Interviewer: The target is dihydrofolate reductase: MSITLIAAISKNNVIGTEGRLPWHIPEDMKHFKTLTMGKVVLMGRKTWESIPEKFRPLPGRTNVIITRQPDYPVPTGVQTFQSTDDALKNDVMVIGGAEIYRQTIDRADRLEITYVDRVIEGDATFPAIDPSVWKEIAREDRDGLSFVTYARRQ

The starting minibinder is: MEPDEWIDSKDFTDSQKKLLKKASRYHLAALMGLENDKEADIIKEFMEEYPDKMGFSDKDKKAHDEFAEWYFEFLKKFWKKMQ

Backbone model:
């Protein structure tokens, strides 16, 4: 069982507004799709609602939404849970937003972080990546961004 | 050039800039939901439908049409890099 957080983080530690990345970066979108395809993707309600209805659920992935609303309407094949504890029982890619990252990072085994060398306005931030807990195990630098994999220290 | 930069460079009202930036994010989120599809026609259809749902009024139509034309060319370049 593996729990992975996947996020893109700006130079000023912003992950977006209302749980959505505001960036048109093809390499990051390709990276996101590659890592999440065929997986369970876990998201908060605001992140789910930021996806236009025509284009959700995210195809090729099992979509799981955290919401405290017990009757929250979802399409066939989408699951809801009222807490992250109930949703983290399977291999899971956590895709946001900020609150869901905060609730899940202590249970995660891996972080897949894209660092974007851009300053962007926003108030949603990614949780601190404590270097005593997380070890960088892979890095792939590009022009204006880096893909970094962290594993939990033994 | 990112869409926000393009929008800010234009002689639109502040209200129009806000609507166009909101539209830009909505289109970006739609790209996450496309499977193996790289077809401009699906994005074009979505761009034509979306303004009514986002609260664009008749007075905003020229601004939206100008943005849509620019954004479609921007997305073609984006999509080539996705390949």
């Amino acid at each position: 069982m593996s729990i992975t957080l996947i996020a893109a983080i700006s130079k000023n530690n912003v992950i977006g507004t209302e749980g959505r990345l505001p960036w048109h970066i093809p390499e990051d979108m390709k990276h996101f799709k590659t890592l999440t395809m065929g997986k369970v993707v876990l998201m908060g309600r605001k992140t789910w609602e930021s996806i236009p209805e025509k284009f959700r659920p995210l195809p090729g992935r099992t979509n799981v939404i955290i919401t405290r609303q017990p009757d929250y309407p979802v399409p066939t094949g989408v699951q809801t849970f009222q807490s992250t504890d109930d949703a983290l029982k399977n291999d899971v890619m956590v895709i946001g937003g900020a609150e869901i990252y905060r609730q899940t990072i202590d249970r995660a085994d891996r972080l897949e972080i894209t660092y974007v060398d851009r300053v962007i306005e926003g108030d949603a931030t990614f949780p601190a990546i404590d270097p005593s807990v997380w070890k960088e195990i892979a890095r792939e630098d590009r022009d204006g961004l880096s893909f970094v994999t962290y594993a939990r220290r033994q | 050039m990112e869409p926000d930069e393009w929008i800010d460079s234009k002689d639109f009202t502040d209200s129009q800039k806000k609507l166009l930036k909101k539209a830009s994010r909505y289109h970006l989120a739609a790209l996450m939901g496309l499977e193996n599809d790289k077809e401009a026609d699906i994005i074009k259809e979505f761009m034509e439908e979306y303004p009514d749902k986002m609260g664009f009024s008749d007075k905003d139509k020229k601004a939206h049409d100008e943005f849509a034309e620019w954004y479609f060319e921007f997305l073609k370049k984006f999509w080539k890099k996705m390949q």

All structures and outcomes here are computed predictions, not measurements.

The first round makes A30→L + G33→I in binder helix 2. What happens?

Designer: Binder A30 rests against target P52 and F55, while G33 grazes target F55, L58 and P59. Predicted binding is greatly reduced, and no reliable complex emerges. There may be too little room beside this target loop for larger side chains.

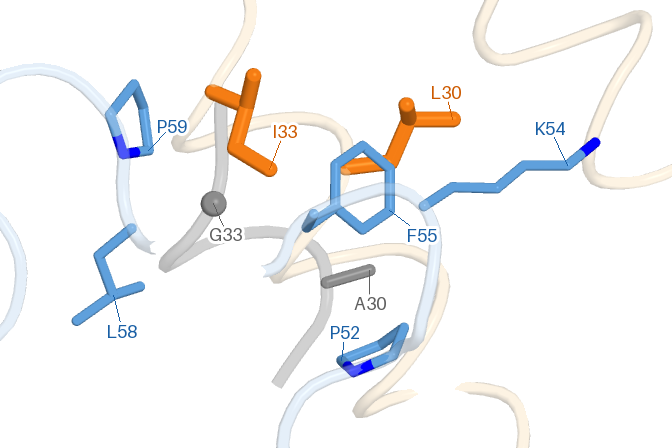
A30→L + G33→I near target P52, F55, L58 and P59, with old side chains gray, new ones orange and target residues blue. These views use one predicted model apiece and draw its polar contacts as dashes; a bond that most other predictions lack is treated as absent in the text.

Interviewer: What about S24→H + A30→H?

Designer: Alongside A30, this changes S24, a helix 2 residue that brushes target H24. The pair is expected to hurt badly, leaving the binder without a convincing placement. A histidine ring at position 30 probably crowds the loop, though either change could be responsible.

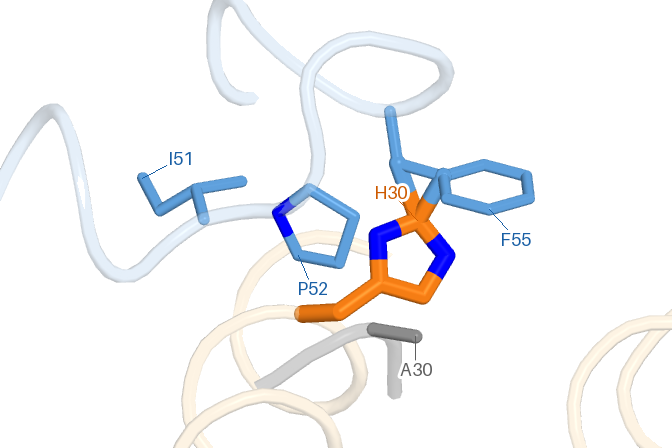
A30→H beside target I51, P52 and F55.

Interviewer: And F74→P + F78→G, in helix 4?

Designer: Both phenylalanines touch target H24, and F78 also meets target I25 and P26. Replacing them is predicted to impair binding severely, with no dependable binding mode. Two aromatic surfaces disappear, and proline and glycine may also destabilize the helix.

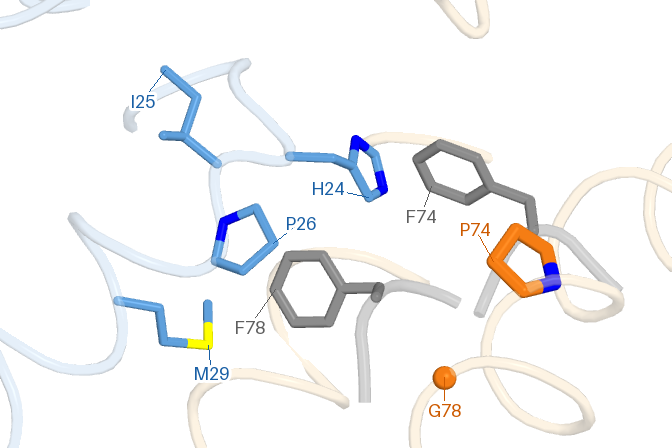
F74→P + F78→G laid onto the starting design's pose, near target H24, I25, P26 and M29.

Interviewer: How does L34→A + A40→L fare?

Designer: Binder loop residue L34 touches target F55 and makes a backbone hydrogen bond to target K33. A40, in helix 3, has no consistent target contact. Predicted binding is greatly improved, so this replaces the start as the reference, the design that new changes build on and are compared with.

A34 keeps both interactions. Binder Y26 gains target S50, while binder L28 trades target W23 for M29. The binder may settle differently against the target, but neither change can take the credit alone.

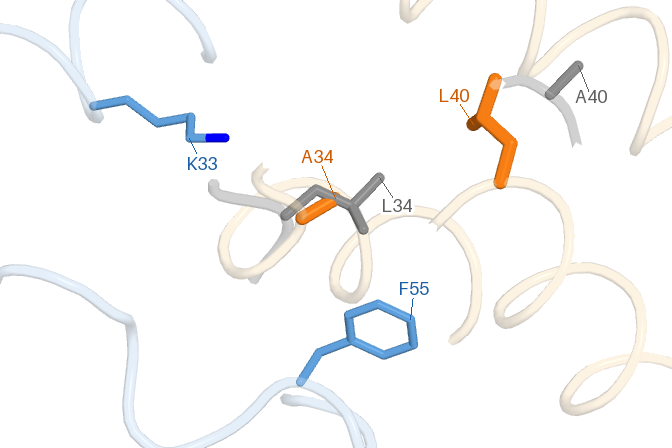
L34→A + A40→L, shown with target K33 and F55.

Interviewer: What does K22→E + G33→M do?

Designer: In helix 2, K22 forms a salt bridge with target E18 and lies against the similarly charged target R20. G33 sits by the target's F55 loop. Predicted binding is sharply reduced, and the docking is uncertain. Methionine probably needs more room than glycine leaves, and the new glutamate could repel E18.

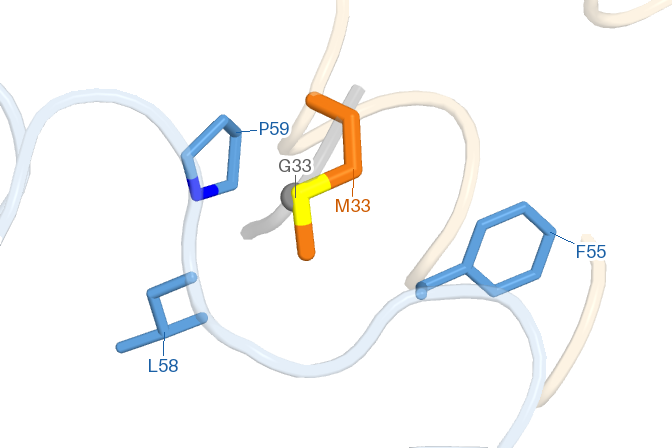
G33→M beside target F55, L58 and P59.

Interviewer: The next round is A30→Y + K53→Y.

Designer: A30 faces target P52 and F55, and K53, in binder helix 3, forms a salt bridge with target E53. These changes are expected to hurt severely. No trustworthy complex results, plausibly because one tyrosine overfills a tight space while the other removes a charge pair.

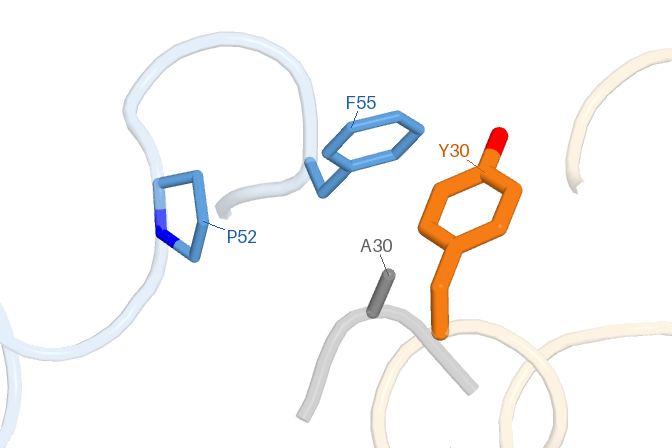
A30→Y with target P52 and F55.

Interviewer: What comes of L31→H + Q83→M?

Designer: L31, in helix 2, touches target M29 and has a backbone hydrogen bond to target K33. The binder's terminal Q83 only skims target K30. Predicted binding is much reduced, with no clear placement. I suspect the more polar histidine suits M29 poorly, although its effect isn't isolated.

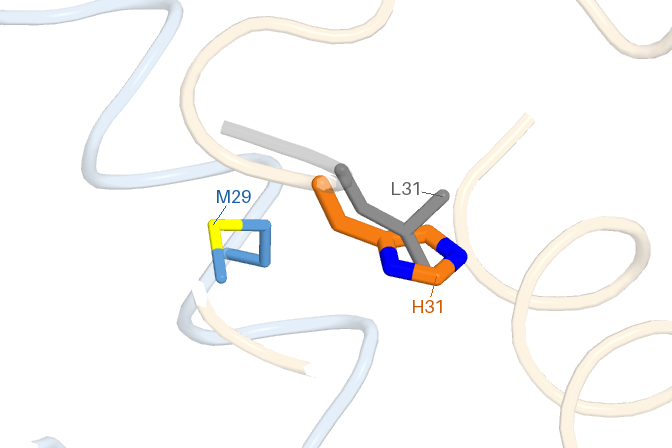
L31→H beside target M29.

Interviewer: And A29→L + I42→L?

Designer: A29, in helix 2, lightly contacts target S50, I51 and P52, while I42, in helix 3, leans on target F55. This pair is predicted to impair binding. Binder L42 retains F55, and L29 reaches target L21 and S50. However, binder L28, A30 and L31 lose target L21, P52 and M29, respectively. The added bulk seems to gain contact at its neighbors' expense.

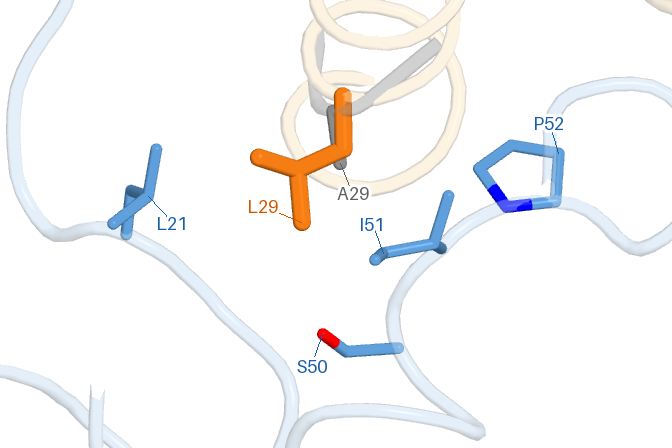
A29→L among target L21, S50, I51 and P52.

Interviewer: What happens with E35→R + F78→S?

Designer: Binder loop residue E35 touches target P59, and in the reference F78 spans target H24, I25, P26 and M29. Predicted binding is reduced. R35 still meets P59, but S78 keeps only P26. Backbone hydrogen bonds to target K33 and R61 also disappear, suggesting that the ring helps seat other parts of the binder.

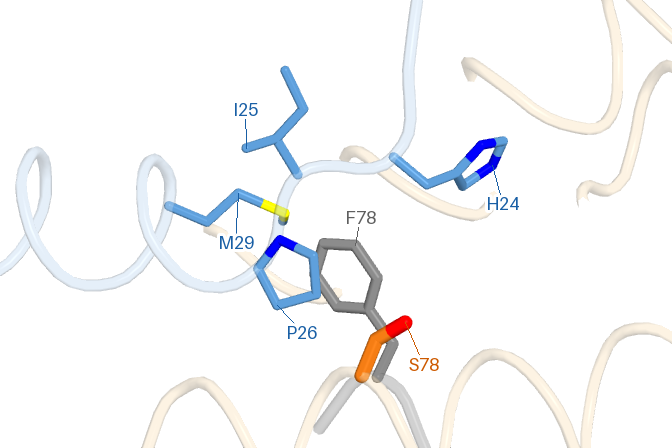
F78→S opposite target H24, I25, P26 and M29.

Interviewer: How about E39→K + F78→V?

Designer: E39, in helix 3, lies against target F55, and F78 covers the patch just described. The combination is expected to hurt greatly. K39 scarcely reaches F55, V78 holds only target P26, and the backbone hydrogen bonds to target K33 are lost. Valine is hydrophobic but probably too short to replace the ring.

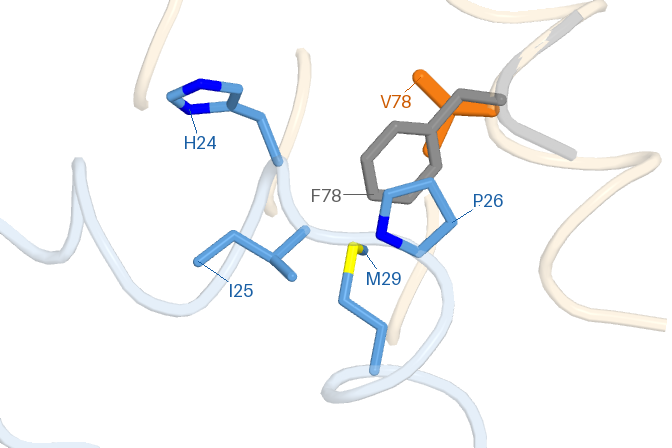
F78→V with target H24, I25, P26 and M29.

Interviewer: What is predicted for Y71→R + Q83→D?

Designer: Y71, in helix 4, rests on target H24 and hydrogen-bonds to it, while Q83 grazes target K30. Predicted binding is heavily reduced, and no arrangement is convincing. Arginine can donate hydrogen bonds, but may not reproduce the tyrosine ring's fit against histidine.

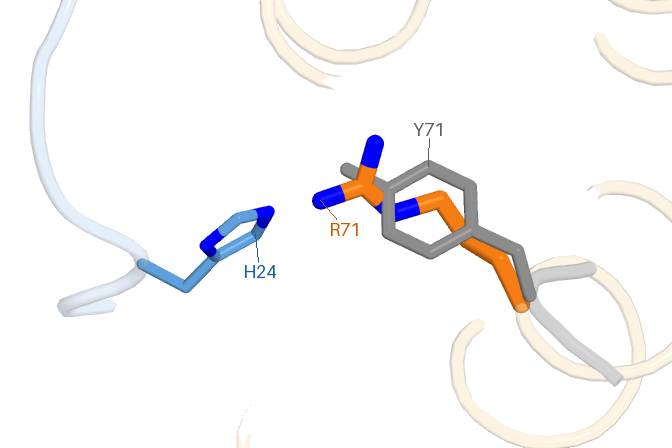
Y71→R laid onto the reference's pose, beside target H24.

Interviewer: And E2→S + G33→F?

Designer: Both make only glancing contacts: E2, in the binder's opening loop, with target H24 and R118, and G33 with target F55, L58 and P59. This is predicted to impair binding severely, again without a reliable complex. Isoleucine, methionine and phenylalanine at position 33 all point to a shortage of space, though each comes with a second change.

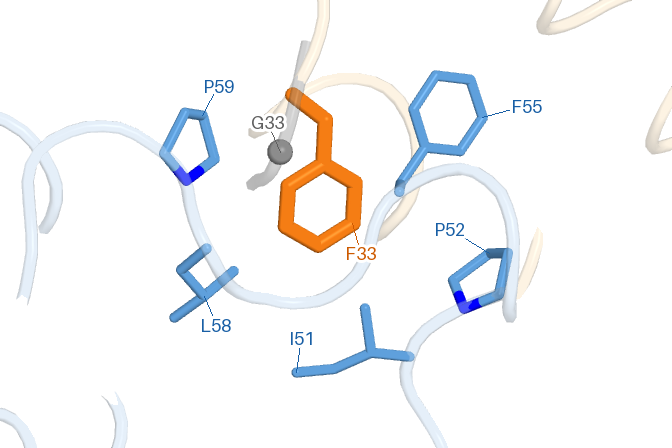
G33→F among target I51, P52, F55, L58 and P59.

Interviewer: Where does Y26→L + A29→W lead?

Designer: In helix 2, Y26 lies against target S50 and P52, and A29 brushes the same stretch. Predicted binding is greatly reduced. L26 keeps only P52, while W29 reaches target L21, I51, P52 and L58. Meanwhile binder A30, L31 and A34 lose contact with target P52, M29 and F55, respectively. Binder F46 gains target F55 and Q83 gains a backbone hydrogen bond to target K30, but bulk at position 29 again appears to displace its neighbors.

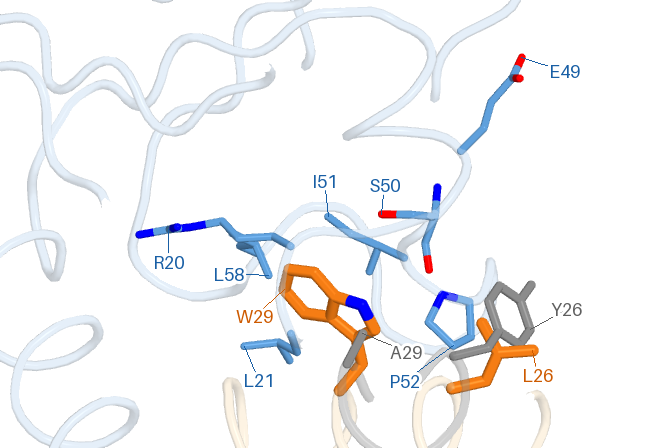
Y26→L + A29→W near target L21, S50, I51, P52 and L58.

Interviewer: What about P3→L + A30→V?

Designer: P3, in helix 1, touches target H24, and A30 sits against target P52 and F55. The pair is expected to hurt badly, and the binder's position becomes uncertain. Together with the other A30 variants, this suggests that even valine is too large, although losing the proline may contribute.

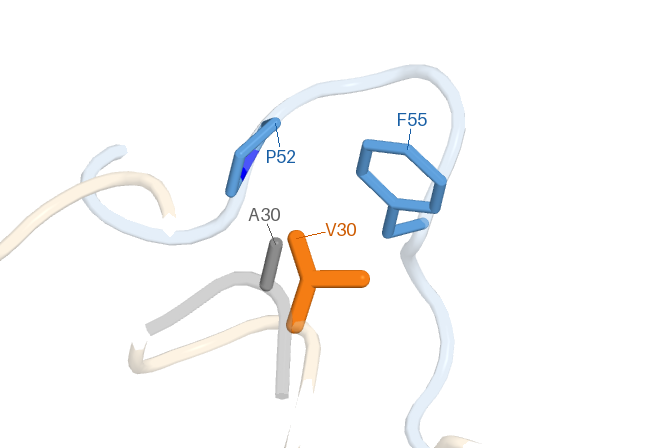
A30→V beside target P52 and F55.

Interviewer: How does K22→R + F78→L compare?

Designer: K22 contacts target E18 and R20, and F78 covers the target patch from H24 to M29. Here predicted binding is reduced. R22 keeps the salt bridge but leaves R20, and L78 loses target I25. Binder L31 and M32 lose their backbone hydrogen bonds to the target, and A34 leaves target F55. Leucine seems an incomplete substitute for the broad ring.

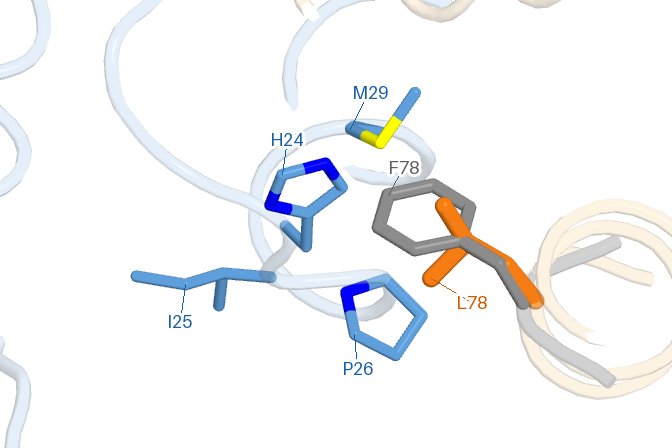
F78→L facing target H24, I25, P26 and M29.

Interviewer: Next comes Y26→K + M32→E.

Designer: Y26 touches target S50 and P52. M32, also in helix 2, nestles among target L21, M29, F32 and I51, with a backbone hydrogen bond to target R61. These changes are predicted to impair binding greatly.

K26 keeps its contacts and adds hydrogen bonds to the backbone of target E49 and S50. E32 forms a salt bridge with target R20, but retains only M29 of its former partners. The new polar interactions probably cannot repay the cost of placing a charge at a hydrophobic patch.

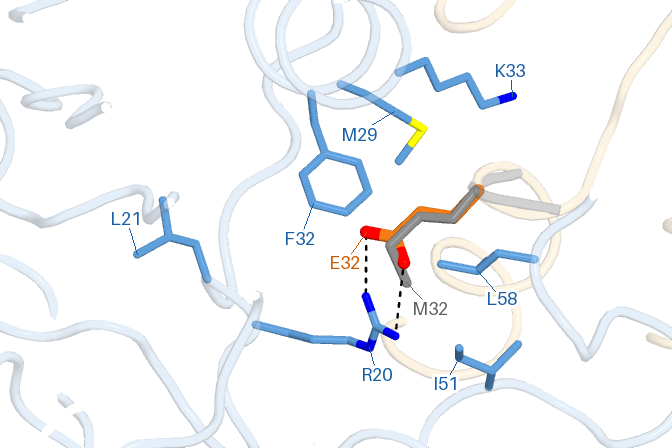
M32→E among target R20, L21, M29, F32 and I51.

Interviewer: And P3→Q + M32→Y?

Designer: P3 touches target H24, and M32 occupies that hydrophobic patch. Predicted binding is essentially unchanged, so the reference stays. Q3 adds a hydrogen bond to H24. Y32 keeps target M29, F32 and R61, exchanging L21 and I51 for P22. The site appears to tolerate a ring, though the two changes could offset each other.

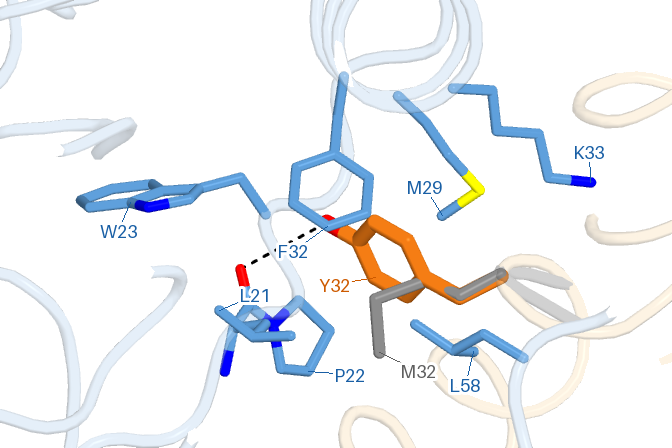
M32→Y near target L21, P22, M29 and F32.

Interviewer: What does M32→L + I43→L give?

Designer: M32 has the same hydrophobic partners, and I43, in helix 3, touches target F55. The pair is expected to help and becomes the reference. L32 keeps target M29, F32 and the backbone bond to R61, but loses L21 and I51. L43 still meets F55. The contacts don't explain the gain or show which change supplies it.

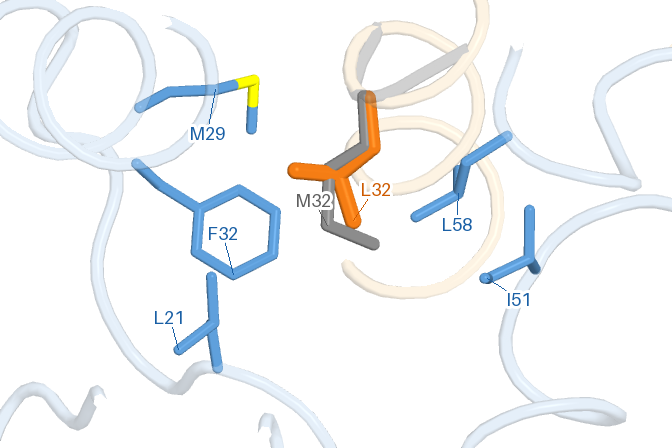
M32→L with target L21, M29, F32, I51 and L58.

Interviewer: Which design is best overall?

Designer: The one carrying M32→L + L34→A + A40→L + I43→L, whose predicted binding is greatly improved over the start, with a confidently modelled interface. Its sequence is: MEPDEWIDSKDFTDSQKKLLKKASRYHLAALLGAENDKELDILKEFMEEYPDKMGFSDKDKKAHDEFAEWYFEFLKKFWKKMQ

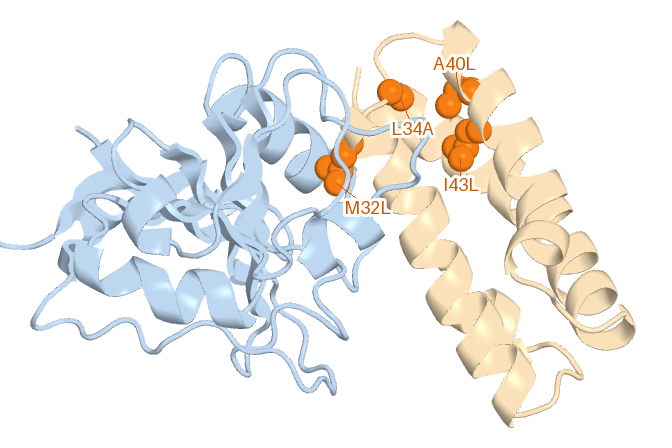
The whole final complex, with the target pale blue, the binder pale orange and side chains that differ from the start as orange spheres.

Interviewer: So what does this target want from a binder?

Designer: The changes come in pairs, so preferences at single positions are inferences. The predictions favor aromatic side chains on helix 4: Y71 and F74 against target H24, and especially F78 across target H24, I25, P26 and M29. On helix 2, they favor leucines at 31 and 32 against the target's M29 and F32 patch, with backbone hydrogen bonds to target K33 and R61 preserved.

Along the target stretch from S50 to P59, they favor small binder residues, A29, A30, G33 and A34, flanked by the larger Y26, I42, L43 and F46. They argue against adding bulk at binder positions 29, 30 or 33, putting a charge at 32, or shrinking the ring at 78.